# A minibinder against diadenosine tetraphosphate hydrolase

The target was diadenosine tetraphosphate hydrolase from Candidatus Shapirobacteria, possibly a single domain of it.

Target sequence: MDDCIFCKIVKGDIPCYKVYEDDKYLGFLDIKPLNIGNSLLIPKDHHHWVYDVPNFGQYFEIAKKIALETKNIVNAEAVSFLTLGYEVPHAHIRIIPRFPNDLHTHGIDTNLIVNQSKEDFVEISAKIFNLLK

Starting binder sequence: SDSFAYEASSDDDVEVFALKDKNSEEDVYNIFVYSERGGGHARMIGKEIDDEDEAVALAKQLAEDIAALESDEELDAFIEENEDDDDLDVLLN

Predicted structure:
Amino acid sequence: MDDCIFCKIVKGDIPCYKVYEDDKYLGFLDIKPLNIGNSLLIPKDHHHWVYDVPNFGQYFEIAKKIALETKNIVNAEAVSFLTLGYEVPHAHIRIIPRFPNDLHTHGIDTNLIVNQSKEDFVEISAKIFNLLK
Amino acid sequence: SDSFAYEASSDDDVEVFALKDKNSEEDVYNIFVYSERGGGHARMIGKEIDDEDEAVALAKQLAEDIAALESDEELDAFIEENEDDDDLDVLLN
Repeated sequence: MDDCIFCKIVKGDIPCYKVYEDDKYLGFLDIKPLNIGNSLLIPKDHHHWVYDVPNFGQYFEIAKKIALETKNIVNAEAVSFLTLGYEVPHAHIRIIPRFPNDLHTHGIDTNLIVNQSKEDFVEISAKIFNLLK
Repeated sequence: SDSFAYEASSDDDVEVFALKDKNSEEDVYNIFVYSERGGGHARMIGKEIDDEDEAVALAKQLAEDIAALESDEELDAFIEENEDDDDLDVLLN
């Protein structure tokens, strides 16, 4: 889809910080992270909703692999998964590390964006990618 | 954070970092390459270097070597050849 921002990322027209890639999926760090190490996992084929993605179980098994490596790399206490689809109509699983006393007190607040340095983007993404390759 | 960061750039938006490892109990450094070519990808091409001056020198040499490359295929091949290579210090000689 020419107008879809996630399709442009899959094609390489928009750069990202990859954490995972295979023939069907692309995982990358969210540039507006809700906590340190927050990533997205998307299908390479354009599907609007996560439940439209073929082999839905495999999709979430890969999200689990990313979540567990991320949890260890950023020293999170847990990881939250969130699926939306109203703003960007391309399936994505938000993989959100959780920390004691983080600001997500009544569930995930998608307006609470944290500052993450370029060095952290580089180190976190490279370490996760290397562990999952 | 007490993380050390060294950054060098090439003409093709390729950056090389020497970063103190935040996950290690030891004072060690890892070398990373980030490239926006081909969609963006940060890769670790040197790890657990225990001498800061050596890590900085390796990052500088890698940035120079990478600057001479002309394509994403050449960059990928260069990184694959040097990824997880404990002998990266030979590039300083």

The site centered on a target helix running through K118, E119, V122, E123, A126 and K127, flanked by a loop bearing P15, C16 and Y17. The 93-residue binder faced it mainly with β-strands and their connecting loops. All structures and binding outcomes here were computed, and none was measured. Each round mutated the best design so far, called the parent.

## The strands and their flanking loops

Round 1 made E36->L in a binder loop. In silico, affinity declined sharply relative to the parent. E36 had rested against target P15, whereas the leucine variant could not be placed reliably on the target. A purely hydrophobic side chain may suit this loop poorly.

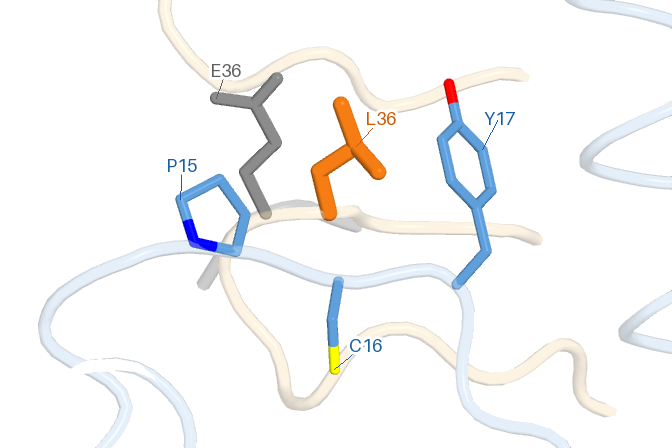
E36->L near target P15, C16 and Y17, with the old side chain in gray, the new one in orange and target residues in blue. Here and below, any dashes link polar atoms that lie close in one sampled model; the text counts only contacts that most of the models share.

Round 2 made R43->I in the binder's fourth strand. From what the model said, it likely diminished binding greatly. R43 had only grazed target A126, so its contacts did not explain why the variant lacked a dependable binding mode.

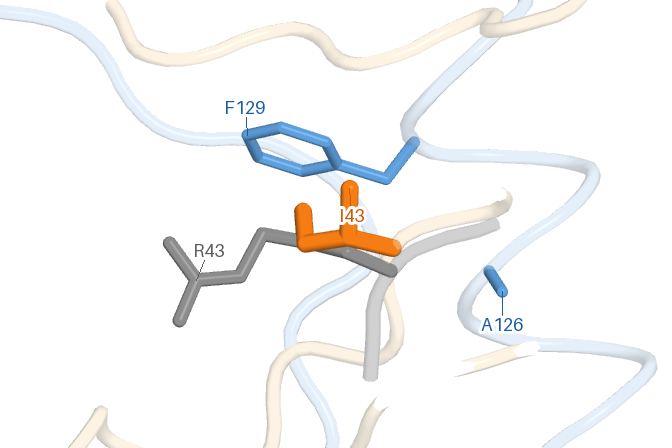
R43->I, overlaid on the parent's pose, near target A126 and F129.

Round 3 made F32->Y in the third strand. With it in place, the binder was predicted to outbind the parent. Tyrosine kept the ring's contacts with target V122, E123 and A126, while binder K22 gained packing and a backbone hydrogen bond with E123. The hydroxyl may suit a spot where a hydrophobic patch meets charged residues. This variant became the parent.

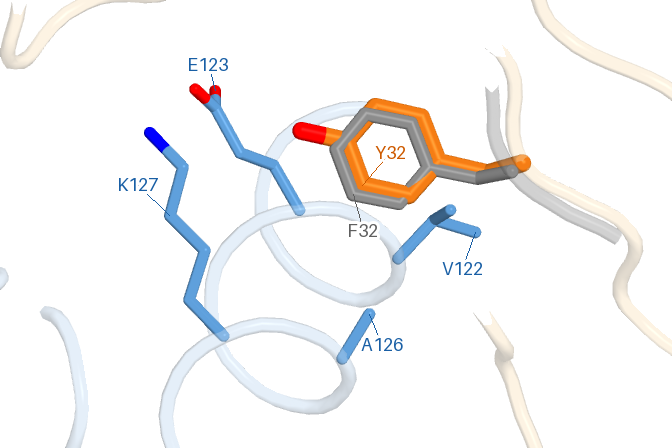
F32->Y beside target V122, E123, A126 and K127.

Round 4 made Y34->F on the same strand. Computed affinity fell far below the parent's. Both rings packed against target Y17, but binder H41 lost its contact with target F129. Since only a hydroxyl had been removed, that group may have helped seat the binder, although it showed no steady hydrogen bond to the target in this parent.

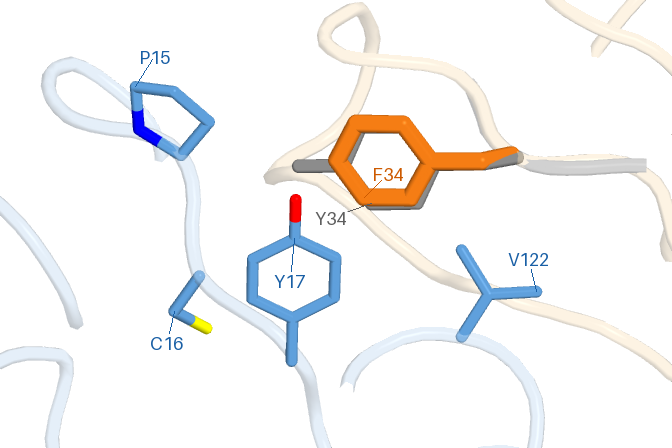
Y34->F beside target P15, C16, Y17 and V122.

Round 5 made Y32->W. The model indicated that binding was likely much weaker. Y32 had lain across target V122, E123 and A126, but tryptophan yielded no trustworthy complex. A site that accepted phenylalanine and tyrosine perhaps lacked room for a double ring.

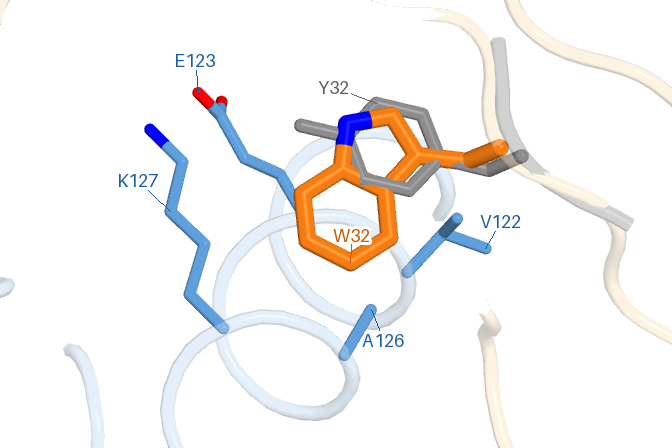
Y32->W, overlaid on the parent's pose, near target V122, E123 and A126.

Round 6 made K22->L in the loop after the second strand. With leucine there, the binder was expected to underperform the parent badly. K22 had formed a salt bridge with target D120 and contacted E123, and the variant's position on the target was uncertain. Removing a positive charge beside these acidic residues was a plausible cause.

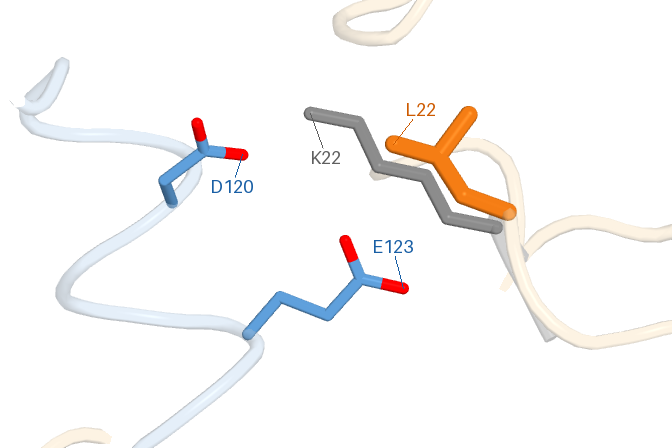
K22->L, overlaid on the parent's pose, near target D120 and E123.

Round 7 made R43->Y. In silico, affinity improved over the parent. Like arginine, tyrosine only brushed target A126. However, binder Y34 gained packing against target V122 and binder A42 against A126, while the salt bridge from binder E83 to target K133 was lost. The benefit seemed indirect, perhaps a better seating of the sheet that isoleucine had not provided. The mutation was carried forward.

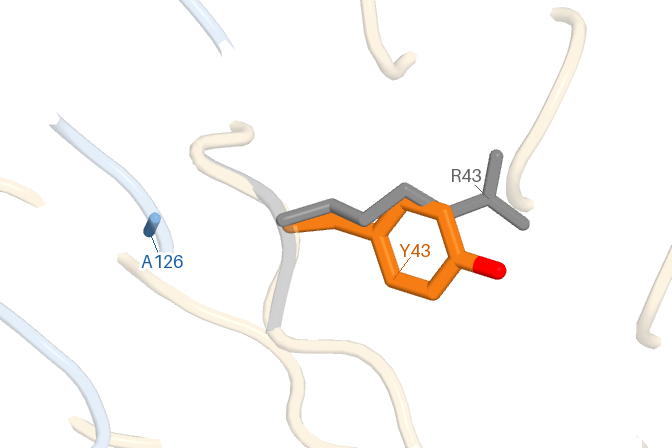
R43->Y beside target A126.

Round 8 combined F17->M, Y34->L and H41->R on three binder strands. According to the model, they likely reduced binding severely. F17 had covered target K118, E119 and V122, and H41 had touched F129. Y34 had packed on Y17 and V122 and, in this parent, hydrogen-bonded to the backbone of target C16. With all three rings replaced, no reliable complex emerged, and no single mutation could be blamed.

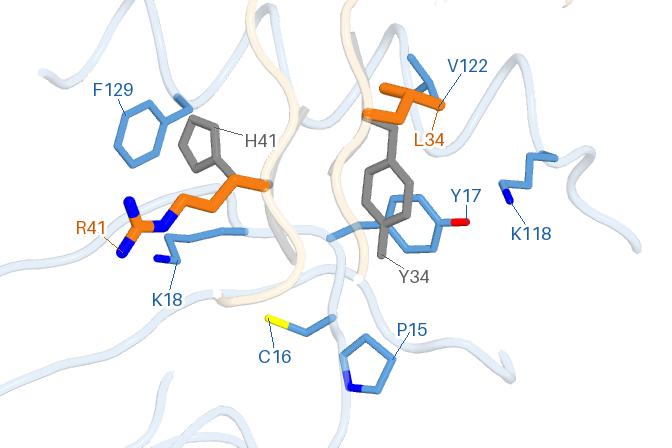
Y34->L and H41->R, overlaid on the parent's pose, near target C16, Y17, V122 and F129.

## The rim of the interface

Round 9 combined N23->F, M44->L and D51->S. With these in place, the binder appeared in the model to outbind the parent. In its loop, N23 had hydrogen-bonded to target K127 and the backbone of I73. Phenylalanine instead packed against I73, V74, E123 and I124, a largely hydrophobic patch well suited to a ring.

On the fourth strand, position 44 traded contact with target K127 for N130, while loop position 51 had no lasting target contact before or after. Binder K22 shifted its packing from target E123 to D120. The F23 contacts offered an attractive explanation, but the mutations were never separated. All three passed into the new parent.

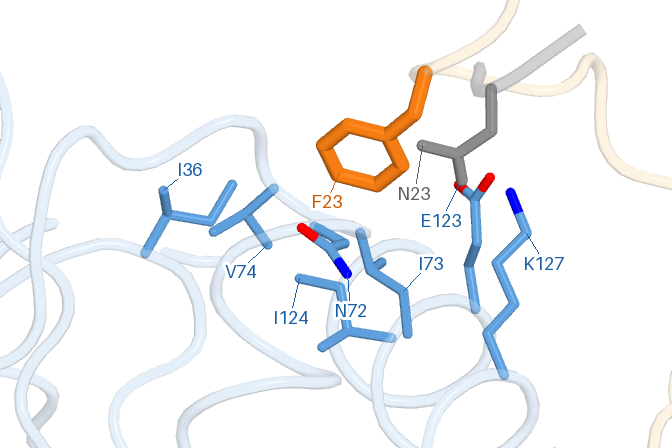
N23->F among target I73, V74, E123, I124 and K127.

Round 10 combined S3->G, H41->R and E80->D. Predicted affinity was on par with the parent, which was retained. Position 3, in the first strand, lost a faint contact with target E119, and helix position 80 stayed clear of the target. R41 still packed on target F129 but brought a positive charge near K133. Binder G38 and G40 gained backbone hydrogen bonds with target K18, so gains and costs may have canceled.

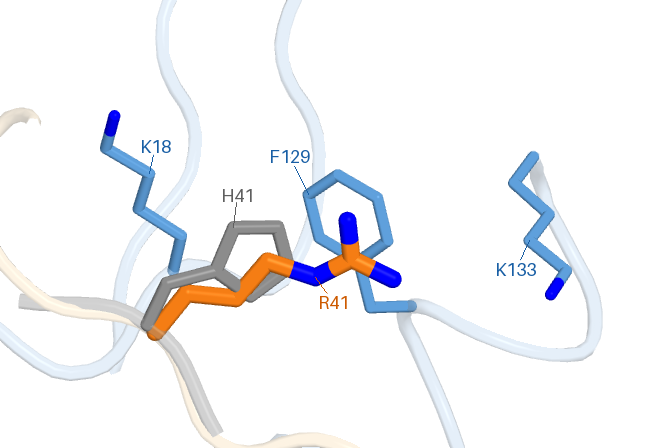
H41->R near target K18, F129 and K133.

## The center of the sheet

Round 11 made Y34->I. From what the model said, it likely diminished binding. Isoleucine still touched target Y17 but lost both the V122 packing and the hydrogen bond to the C16 backbone. A new hydrogen bond from binder S3 to target E119 apparently did not compensate. As in round 4, hydrophobic contact with Y17 seemed insufficient without tyrosine's hydroxyl.

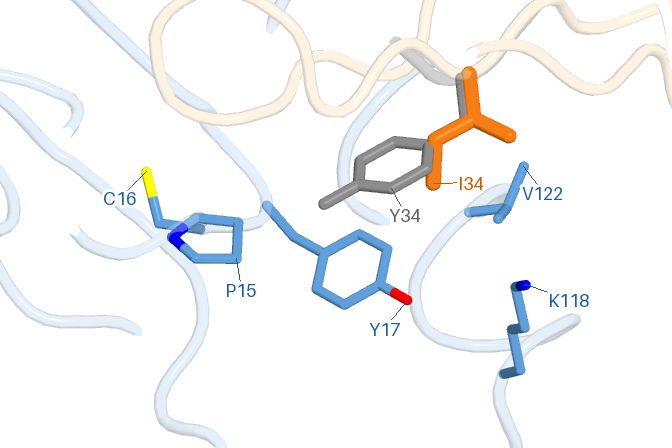
Y34->I beside target C16, Y17 and V122.

Round 12 made L19->A in the second strand. With alanine there, the binder was predicted to underperform the parent. L19 had packed against target E119, which alanine no longer steadily reached. Even a charged residue offers carbon atoms to pack against, and leucine's length probably exploited them.

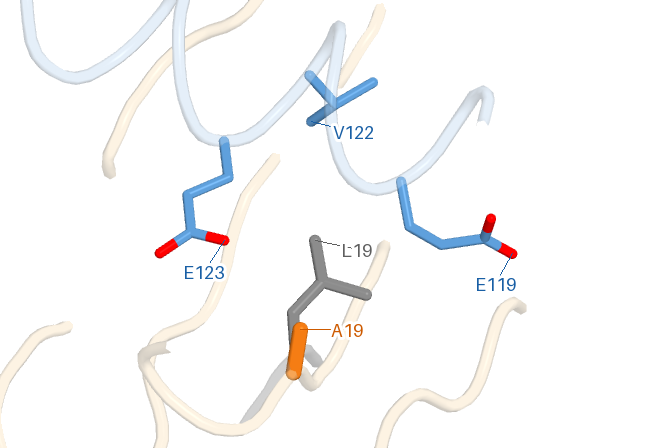
L19->A near target E119, V122 and E123.

Round 13 made A42->V in the fourth strand. In silico, affinity declined relative to the parent. Valine kept alanine's contacts with target V122 and A126 and added Y17, but binder Y34 lost its hold on V122 and the C16 backbone. The extra bulk probably crowded a more valuable neighbor.

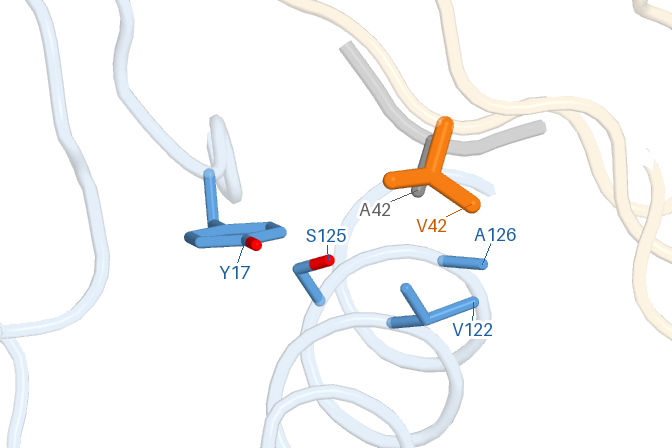
A42->V among target Y17, V122, S125 and A126.

Round 14 combined Y34->I, E36->Y and I66->A. The model suggested that binding was likely far weaker, and it could not settle the variant on the target. In the parent, Y34 had engaged target C16, Y17 and V122, E36 had touched P15, and I66, in the first helix, had made no steady target contact. Y34->I alone had cost less, so the other mutations presumably added to the loss, in unknown shares.

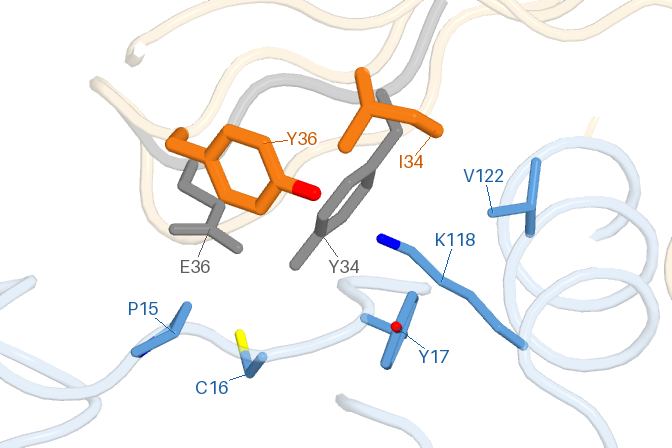
Y34->I and E36->Y, overlaid on the parent's pose, near target P15, C16, Y17 and V122.

## The loops and the sheet's edge

Round 15 made D50->E in a binder loop. With glutamate in place, the binder was expected to match the parent, which was kept. Neither residue made a lasting contact with the target, and the charge was unchanged.

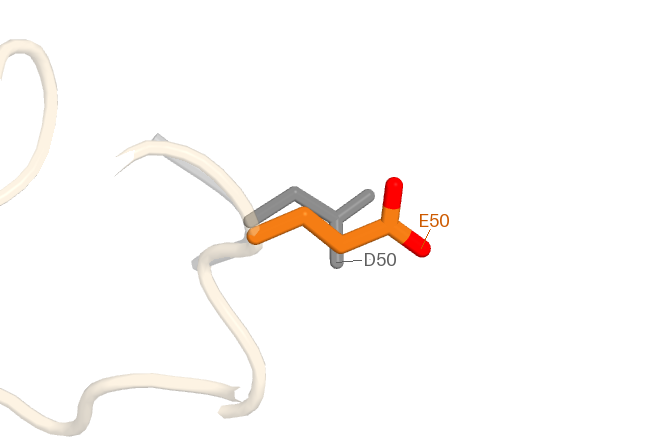
D50->E, with no target residue close enough to be drawn.

Round 16 made D21->M in the loop carrying K22 and F23. Computed affinity dropped steeply relative to the parent. D21 had formed a salt bridge with target K127 while sitting near the like-charged E123. Methionine packed against both, and binder F4 and F23 gained contacts. However, binder Y32, Y34 and A42 lost packing with target E123, V122 and A126, respectively. The salt bridge may have helped hold the sheet in register, outweighing the nearby repulsion.

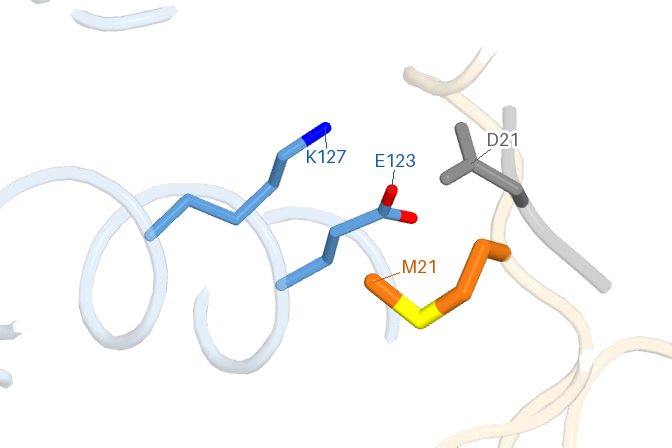
D21->M beside target E123 and K127.

Round 17 made E36->D. By the model's account, it likely weakened binding. Aspartate still touched target P15, but binder Y34 lost its packing against V122. Taken with round 1, this suggested that both glutamate's length and its polar end mattered.

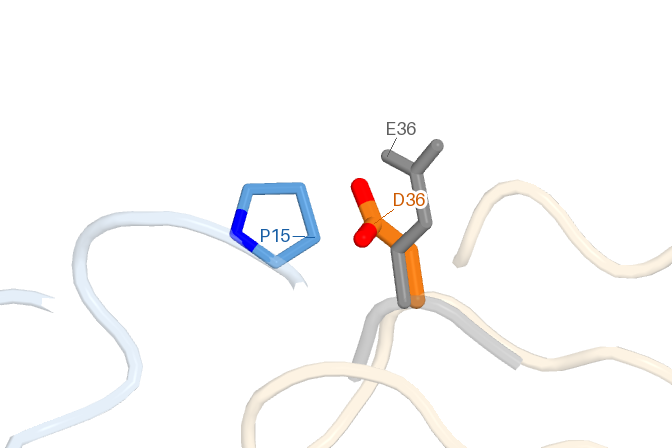
E36->D beside target P15.

Round 18 made H41->V. With valine in place, the binder was predicted to match the parent, which again stood. Valine preserved the contact with target F129 and added K18. Binder G38 and G40 gained backbone hydrogen bonds with K18, while binder F17 lost contact with target K118. These changes apparently balanced out.

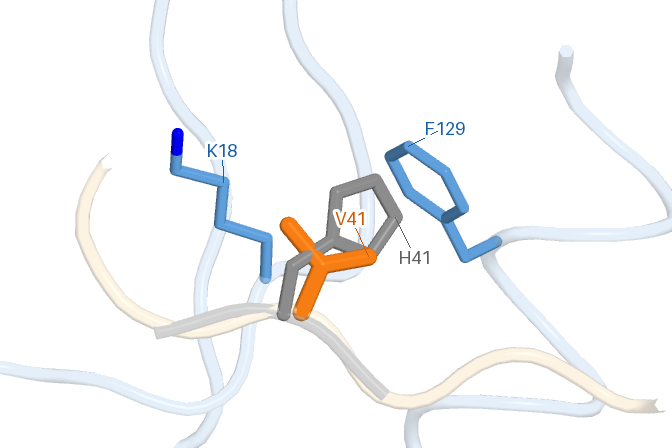
H41->V beside target K18 and F129.

## The whole interface

The best design was the one from round 9, carrying N23->F, F32->Y, R43->Y, M44->L and D51->S. It had a confidently modeled interface and was predicted to bind far better than the starting design.

Final binder sequence: SDSFAYEASSDDDVEVFALKDKFSEEDVYNIYVYSERGGGHAYLIGKEIDSEDEAVALAKQLAEDIAALESDEELDAFIEENEDDDDLDVLLN

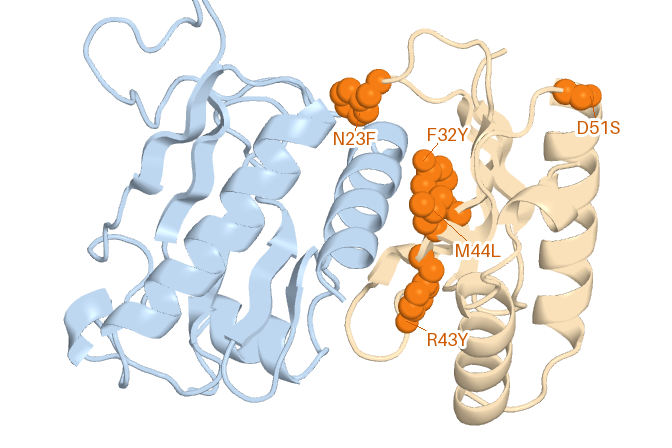
The final complex, with the target in pale blue, the binder in pale orange and side chains that differ from the start as orange spheres.

## What this target wants from a binder

The predictions favored close packing around target V122 and A126, supplied by binder F17, Y32, Y34 and a small A42. Tyrosine was preferred at 32, and also at 34, where it bridged the target's helix and loop and could bond to the C16 backbone. Position 19 favored leucine's reach toward target E119, and position 36 favored glutamate beside P15. Tyrosine at 43 seemed to help indirectly.

At the rim, the predictions favored complementary charges, with binder D21 facing target K127 and K22 facing D120. Salt bridges from binder E15 to target K118 and from E83 to K133 were also present, though untested. F23 against target I73, V74 and I124 belonged to a favorable combination, while positions 41 and 50 tolerated the changes tried.

The changes to avoid, on these predictions, were extra bulk at 42, tryptophan at 32, isoleucine at 43, shortening at 19 or 36, loss of tyrosine at 34, and hydrophobic replacements for D21, K22 or E36. New contacts were a poor bargain when they came at the expense of the central packing.